Fitting a nanobody to a HigA antitoxin

A surface that mixes charged and nonpolar side chains asks two things of a binder. Carboxylates need polar partners to replace the water they lose, while nonpolar groups need a close fit. The target here, a HigA family addiction module antidote protein from a Chloroflexota bacterium, presents such a surface, largely helical and rich in glutamate. All structures and outcomes below are computed, so however reasonable an effect on binding seems, it has not been measured.

Target sequence: MATKQQIETDALIPPGEHLREELEARGLTQKELARRMGRPPQVVSEICRGKREITADIALDLERALETPAYIWMNLESQYQLRLARQRRQLSATG

Starting nanobody: QVQLQESGGGLVQAGGSLRLSCAASGNKYGILILGWYRQAPGKEREFVAAITRRGKTYYADSVKGRFTISRDNAKNTVYLQMNSLKPEDTAVYYCASIVSGYWGQGTQVTVSS

The two are predicted to dock like this:
């Protein structure tokens, strides 16, 4: 039996990767998701390609469109940015 | 809810290989990204590898080139092929659903010198 716990991931998995997985599993195109969010399709494509951060407003639009809670998207984004910053600091530290 | 069950752990000599399996079930949106973490006695749990349902893989630097993660979506099963094992790889290995935050019970891997 699995134990439920908020996971702190060390992986450099961008939140857009999870969004692409959600779209495929739901059979939704990026254009249809953007329509549901009330956003231009470029916003969704940039998130999926890791070129746009998920803001709180975007997270709320995602919650409405996909029913995945907004805080999940915010947690994914913040954990990713924190992990990326830690990785940069490790590469800058000699020794 | 998500259920995760690991198997395939055991005792192996350094330089050997082992293949772990994890059967996942439950909420299909909760098992889109699956992965492995490990924890040695007295140490913090650390990321090992992850794979998405579409097959994209991620690895910790310490295992790149030695471990391979793969997935059979028809069976909702993820595998970790561990080659060139070192005593430092000794740990309990946990299957995890990365986004939904579920963990398996763990399987022991012991690498003897």
């Amino acid at each position: 039996m699995a134990t439920k716990q908020q996971i702190e991931t060390d992986a450099l998995i961008p939140p857009g990767e999870h969004l692409r997985e959600e779209l495929e599993a739901r059979g939704l195109t990026q254009k249809e998701l953007a329509r549901r969010m009330g956003r231009p399709p470029q916003v969704v494509s940039e998130i999926c390609r890791g070129k746009r951060e998920i803001t709180a407003d975007i997270a709320l639009d995602l919650e409405r469109a996909l029913e995945t809670p907004a805080y999940i998207w915010m947690n994914l984004e913040s954990q990713y940015q924190l992990r990326l910053a830690r990785q940069r600091r490790q590469l800058s530290a000699t020794g | 809810q998500v259920q995760l069950q690991e198997s395939g752990g055991g005792l192996v000599q350094a330089g050997g290989s082992l293949r772990l399996s994890c059967a996942a079930s439950g909420n299909k949106y909760g098992i889109l990204i699956l992965g492995w973490y490990r924890q040695a006695p007295g140490k913090e749990r650390e990321f090992v590898a992850a794979i998405t349902r579409r097959g994209k893989t991620y690895y910790a630097d310490s295992v790149k080139g030695r471990f391979t993660i793969s997935r059979d979506n028809a069976k909702n099963t993820v595998y970790l092929q561990m080659n060139s094992l070192k005593p430092e790889d000794t740990a309990v290995y946990y299957c995890a659903s990365i986004v939904s935050g579920y963990w398996g019970q763990g399987t022991q891997v012991t690498v003897s010198s």

Numbering runs sequentially along each chain and follows no antibody scheme. Initially, the binder's CDR1 loop lies across target residues from Ile13 to Arg26, CDR2 faces target Glu17 and Glu21, and CDR3 reaches target His18 and Leu76. Each candidate carries edits to the binder and is compared with the template, the best design so far.

The first candidate combines Tyr29→Trp in CDR1 with Tyr58→Gln in CDR2 and is expected to be a much weaker binder. Tyr29 rests on target Ala25 and Arg26, whereas the larger indole lies against Thr68, Pro69 and Ile72. Gln58 keeps the contact with target Ile13 and adds a hydrogen bond to the backbone of Leu12. However, the pose shifts and binder Leu32 leaves target Glu21 and Glu22, a loss that may outweigh the new contacts.

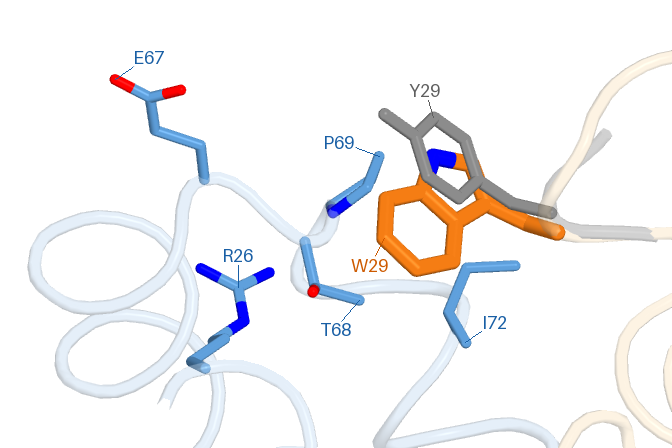
Tyr29→Trp near target Arg26, Thr68, Pro69 and Ile72, with the old binder laid onto the new pose; close-ups show old side chains in gray, new ones in orange and target residues in blue. These views use one predicted model apiece and draw its polar contacts as dashes; the text goes by what most predictions agree on, which may be fewer bonds.

Arg54→Trp in CDR2, together with Gly101→Tyr in CDR3, is predicted to impair binding. Arg54 forms salt bridges with target Glu17 and Glu21. Tryptophan packs against target His18, Glu21, Glu22 and Ala25 in a shifted pose, but it cannot balance a negative charge. Tyr101, which gains contacts with target Asn75 and Gln79, apparently does not compensate.

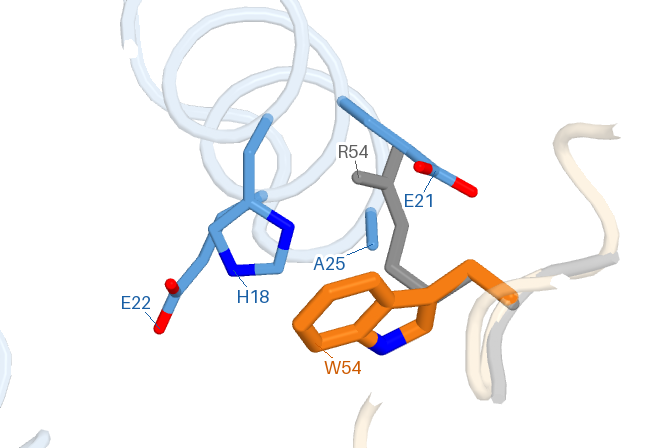
Arg54→Trp with target His18, Glu21, Glu22 and Ala25, the old binder laid onto the new pose.

Leu32→Val in CDR1, with Ser97→Pro and Gly101→Glu in CDR3, is expected to hurt badly. Leucine spans target Glu21 and Glu22, but the shorter valine reaches only Glu21. Pro97, like the serine, makes no lasting contact, and Glu101 meets target Lys4. Binder Thr52 also loses its hydrogen bond to target Glu21, and binder Lys56 its salt bridge to Glu17. The blame cannot be assigned to any one edit.

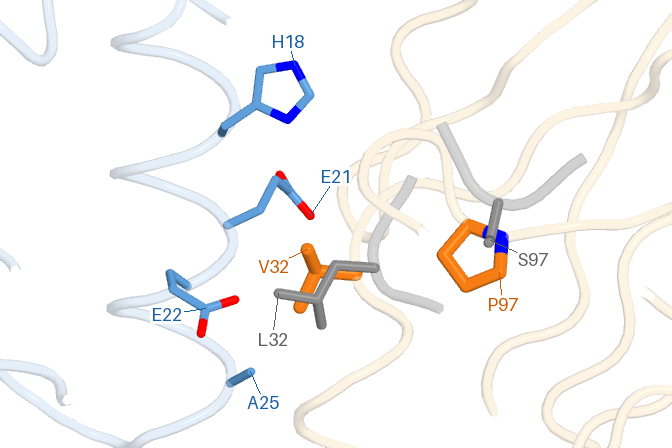
Leu32→Val and Ser97→Pro, with target His18, Glu21, Glu22 and Ala25.

A candidate with Leu32→Asn and, in CDR3, Ser100→Gly is expected to be a far weaker binder. Asparagine also fails to reach target Glu22, the pose shifts, and binder Val99 leaves target Leu76. Position 100 has no steady contact in either form, although glycine could loosen the loop. Both replacements of Leu32 suggest that its reach matters, but neither is tested alone.

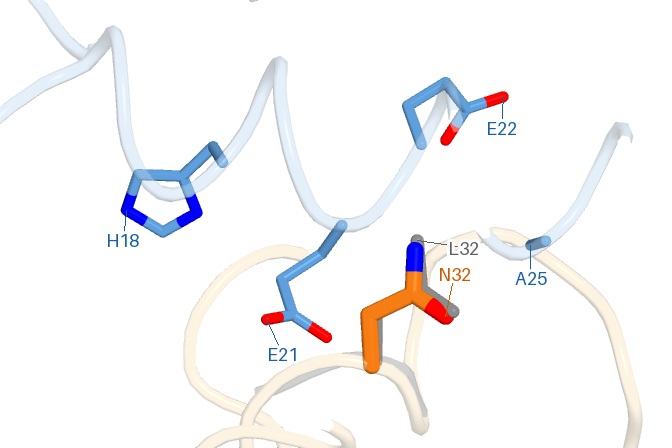
Leu32→Asn beside target His18, Glu21, Glu22 and Ala25.

On its own, Asn27→Tyr in CDR1 is predicted to impair binding. Neither side chain holds a contact with the target. Elsewhere, binder Arg54 loses a backbone hydrogen bond with target Glu21 and binder Val99 loses target Leu76, so the effect seems indirect.

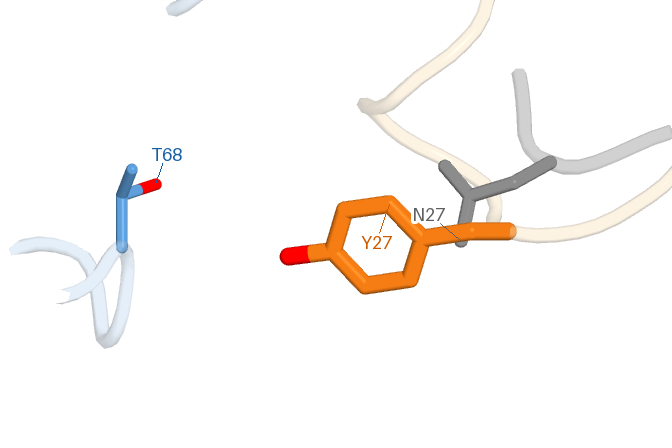
Asn27→Tyr, shown with target Thr68.

Pairing Tyr29→Phe with Ala50→Phe in CDR2 is expected to give a weaker binder. Without its hydroxyl, ring 29 moves from target Ala25 and Arg26 to Glu22, Thr68, Ile72 and Trp73. Phe50 packs against target Ile13, which alanine only grazes. These contacts look reasonable and do not explain the result.

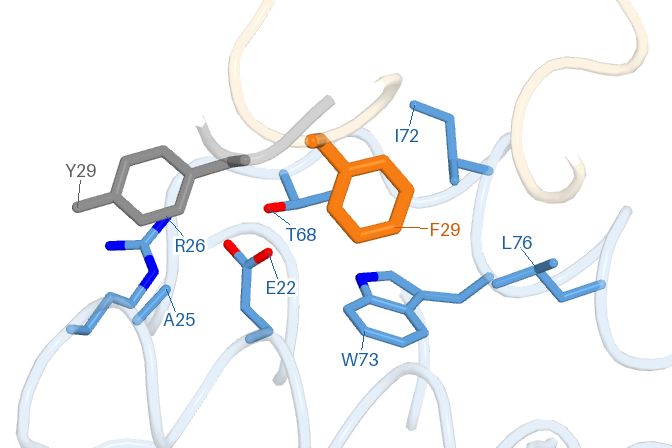
Tyr29→Phe among target Glu22, Ala25, Arg26, Thr68, Ile72 and Trp73.

Together, Thr52→Asn in CDR2 and Ile98→Trp and Gly101→Phe in CDR3 are predicted to impair binding severely. Thr52 lies against target Glu17 and Glu21 and hydrogen-bonds to the latter, while asparagine scarcely reaches Glu21. Trp98 meets target Ile13 and Phe101 meets Asn75, but the pose shifts, taking binder Tyr29 off target Ala25 and Arg26. The added rings may come at the expense of the fit around the glutamates.

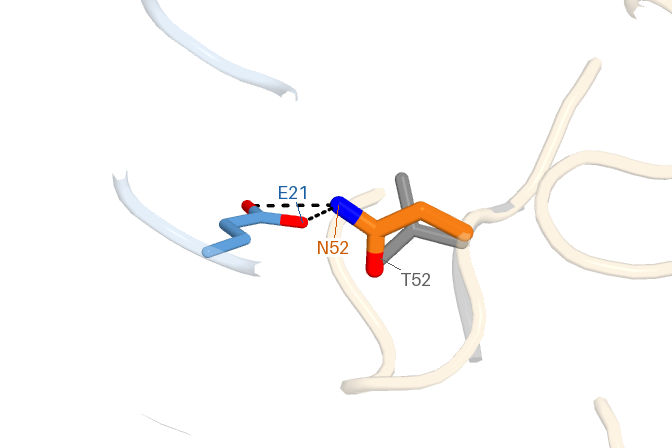
Thr52→Asn and target Glu21, the old binder laid onto the new pose.

The CDR3 edits Ile98→Met and Val99→Phe are expected to make a stronger binder. Flexible methionine settles against target Ile13, which isoleucine only brushes. Phe99 retains valine's contacts with target His18 and Leu76 and extends to Thr68, Ile72 and Trp73, a largely nonpolar patch well suited to an aromatic ring. Binder Leu32 also gains target Ala25. Better packing is the likely explanation, and both edits enter the template.

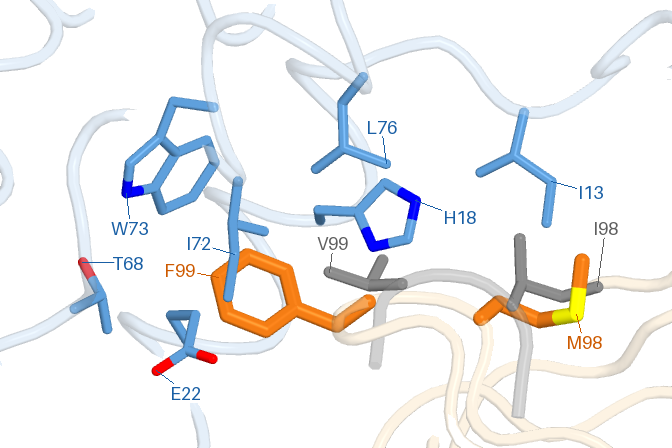
Val99→Phe and Ile98→Met with target Ile13, His18, Thr68, Ile72, Trp73 and Leu76.

Thr52→Ile, made alone, is expected to hurt greatly. In this template threonine packs against target Glu17 and Glu21, whereas isoleucine touches only Glu21, and binder Tyr58 loses a hydrogen bond to target Glu17. A bulkier side chain with no hydroxyl is probably a poor neighbor for these carboxylates.

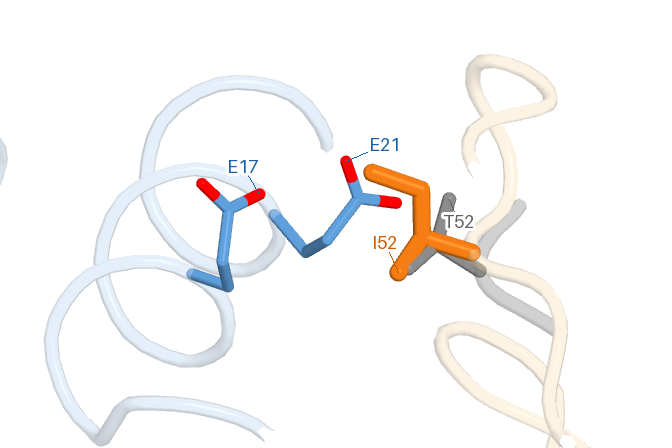
Thr52→Ile beside target Glu17 and Glu21.

The combination of Lys28→Thr in CDR1, Thr52→Ser and Tyr102→Ile in CDR3 is predicted to improve binding. Serine gives up packing on target Glu17 but hydrogen-bonds to Glu21, a bond that threonine no longer makes in the template. Position 28 has no steady contact before or after, and Ile102 drops the tyrosine's contact with target Lys4. The pose shifts, carrying binder Tyr29 to target Thr68 and Pro69. The hydrogen bond is a plausible contributor, though its share is unknown, and all three edits are carried forward.

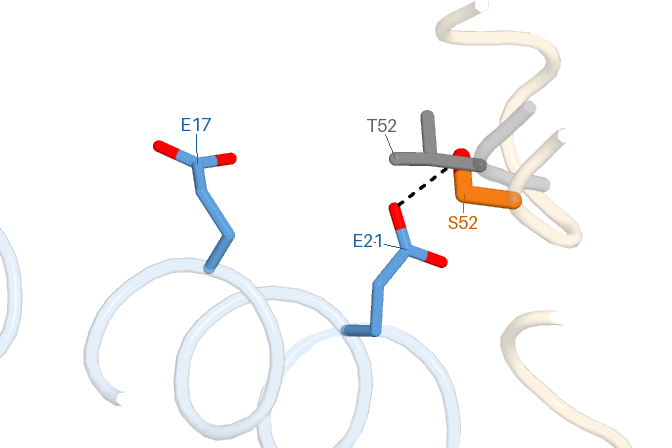
Thr52→Ser beside target Glu17 and Glu21.

Gly30→Tyr in CDR1 is expected to help. Glycine offers the target no steady contact, but the new ring packs against target Ile72, and binder Tyr29 returns to target Ala25 and Arg26. The gain belongs to this single edit and probably comes from covering more nonpolar surface, perhaps also from repositioning the neighboring ring. Tyr30 joins the template.

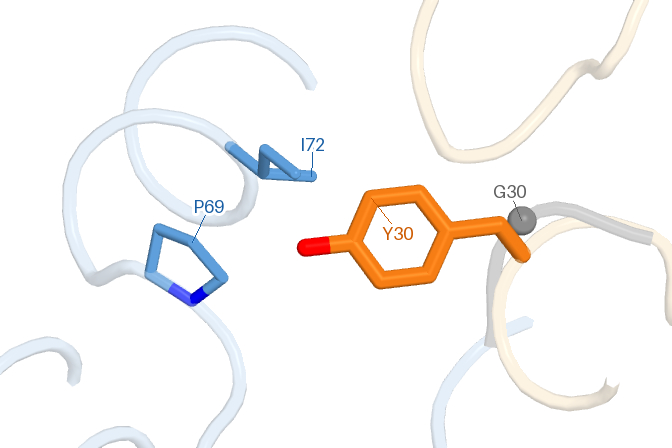
Gly30→Tyr with target Pro69 and Ile72.

With Phe99→Ile, the candidate is expected to be a weaker binder. Isoleucine keeps target Ile72 and Leu76 but loses His18, Thr68 and Trp73. Since both side chains are hydrophobic, the comparison suggests that the breadth of the ring is what suits this patch.

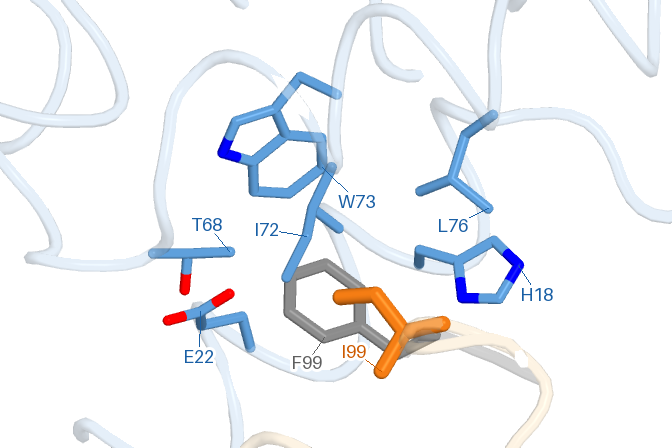
Phe99→Ile among target His18, Thr68, Ile72, Trp73 and Leu76.

Tyr29→Gln and Ile33→Arg in CDR1, with Tyr59→Arg in CDR2, are predicted to impair binding sharply. The candidate cannot be placed reliably on the target, so its contacts are unknown. In the template, Tyr29 covers target Ala25 and Arg26, Ile33 fits against target Ile13, His18 and Glu21, and Tyr59 has no lasting contact. Replacing packing residues with polar ones may be the cost.

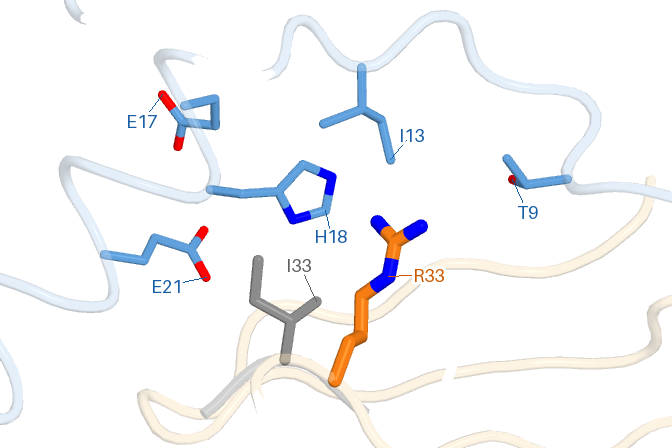
Ile33→Arg with target Ile13, Glu17, His18 and Glu21.

Ser52→Lys is expected to produce a much weaker binder. Where serine hydrogen-bonds to target Glu21, lysine forms salt bridges with Glu17 and Glu21 and a hydrogen bond to His18, but it does so in a different pose. The long side chain presumably does not fit the original arrangement, and complementary charge is not enough to make up for that.

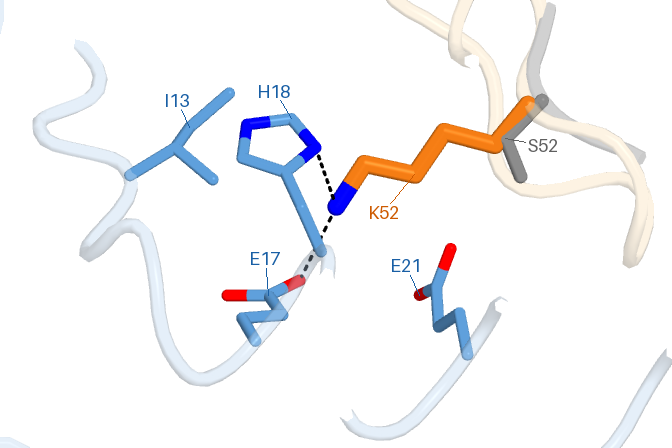
Ser52→Lys with target Glu17, His18 and Glu21, the old binder laid onto the new pose.

Ser52→Asp with Tyr59→Val is also expected to hurt badly, and no dependable pose emerges. Aspartate would put a negative charge where serine bonds to target Glu21, so repulsion is a likely cause. Tyr59 makes no steady contact, but an indirect effect of replacing it cannot be excluded.

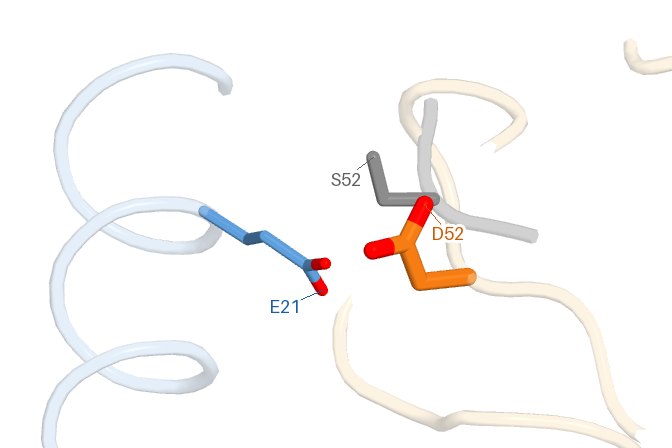
Ser52→Asp and target Glu21.

The single edit Tyr29→Lys is predicted to impair binding greatly, leaving the pose uncertain. Lysine removes the flat surface that rests on target Ala25 and Arg26 and could bring like charge near that arginine. Aromatic character may not be the whole requirement, since the tryptophan and phenylalanine candidates also fall short, albeit with other edits present.

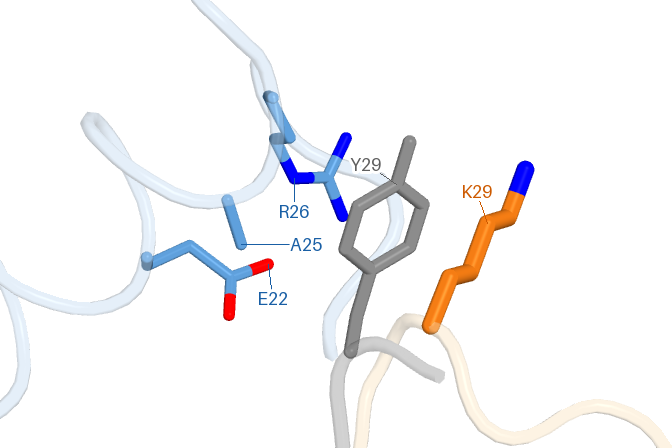
Tyr29→Lys near target Glu22, Ala25 and Arg26.

A candidate bearing Tyr30→Ile, Leu32→Tyr and Arg54→Lys is expected to be a far weaker binder, and its placement is unresolved. The edits disturb Tyr30 on target Ile72, Leu32 on target Glu21, Glu22 and Ala25, and Arg54 on target Glu21 and Glu24. Lysine preserves the charge but lacks arginine's broad guanidinium group. Any of these changes could be responsible.

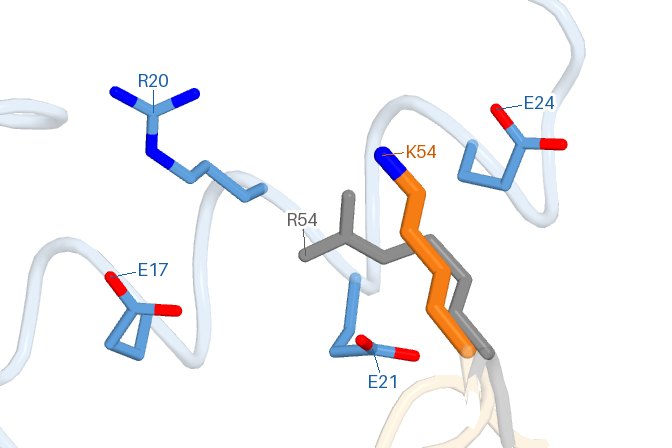
Arg54→Lys with target Glu17, Arg20, Glu21 and Glu24, the variant laid onto the template's pose.

Tyr58→Lys with Ser100→Ala is expected to hurt considerably, again without a trustworthy pose. Tyr58 packs against target Ile13, whereas Ser100 only skims target Ile72. Losing a ring beside a nonpolar residue is the more obvious explanation, though the edits are not separated.

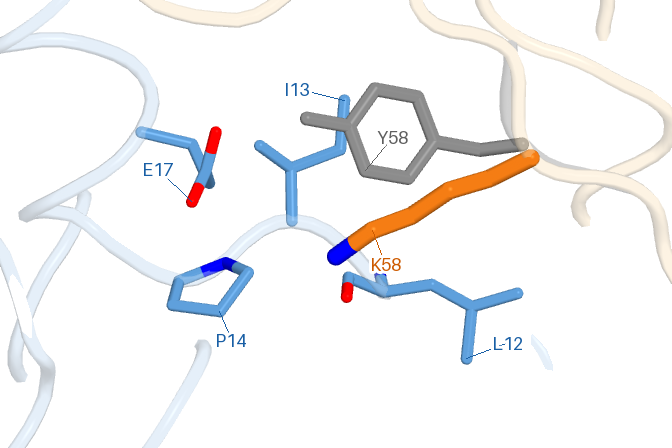
Tyr58→Lys with target Leu12, Ile13, Pro14 and Glu17, the variant laid onto the template's pose.

The best design overall is the template carrying Lys28→Thr, Gly30→Tyr, Thr52→Ser, Ile98→Met, Val99→Phe and Tyr102→Ile. It is expected to be a much stronger binder than the starting nanobody, and its interface is predicted with confidence.

Final nanobody: QVQLQESGGGLVQAGGSLRLSCAASGNTYYILILGWYRQAPGKEREFVAAISRRGKTYYADSVKGRFTISRDNAKNTVYLQMNSLKPEDTAVYYCASMFSGIWGQGTQVTVSS

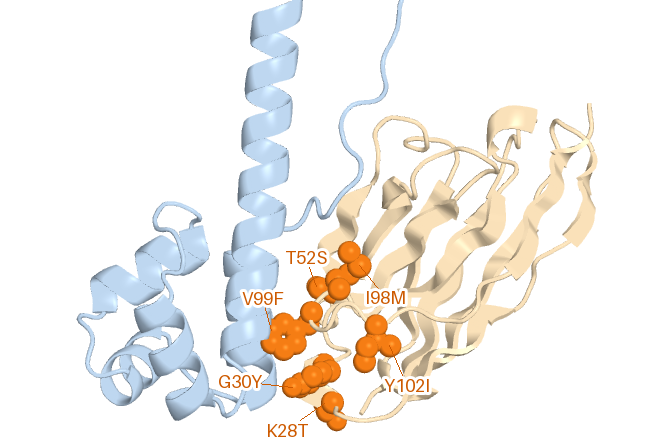
The final complex, with the target in pale blue, the binder in pale orange and side chains that differ from the start as orange spheres.

At the target's acidic patch, the predictions favor a small hydroxyl side chain at binder position 52, with serine hydrogen-bonding to target Glu21. Beside it, binder Arg53 and Arg54 make backbone hydrogen bonds with that glutamate, and the positive charges of binder Arg54 and Lys56 pair with target Glu21 and Glu17, respectively. Around this polar center they favor close packing: binder Phe99 across target His18, Thr68, Ile72, Trp73 and Leu76, binder Tyr30 on target Ile72, and binder Tyr29 on target Ala25 and Arg26. The preferred design also keeps aliphatic Leu32 and Ile33 along the target's glutamate-bearing helix, with Tyr58 and Met98 against target Ile13, although these positions are only varied in combinations.

The clearest things to avoid, by prediction, are a bulky or long side chain at binder position 52, lysine at 29, isoleucine in place of the ring at 99 and tyrosine at 27. Less directly, the predictions argue against an acid at 52, shortening Leu32 or removing the charge at 54. They favor new contacts that leave the grip on target Glu21 intact.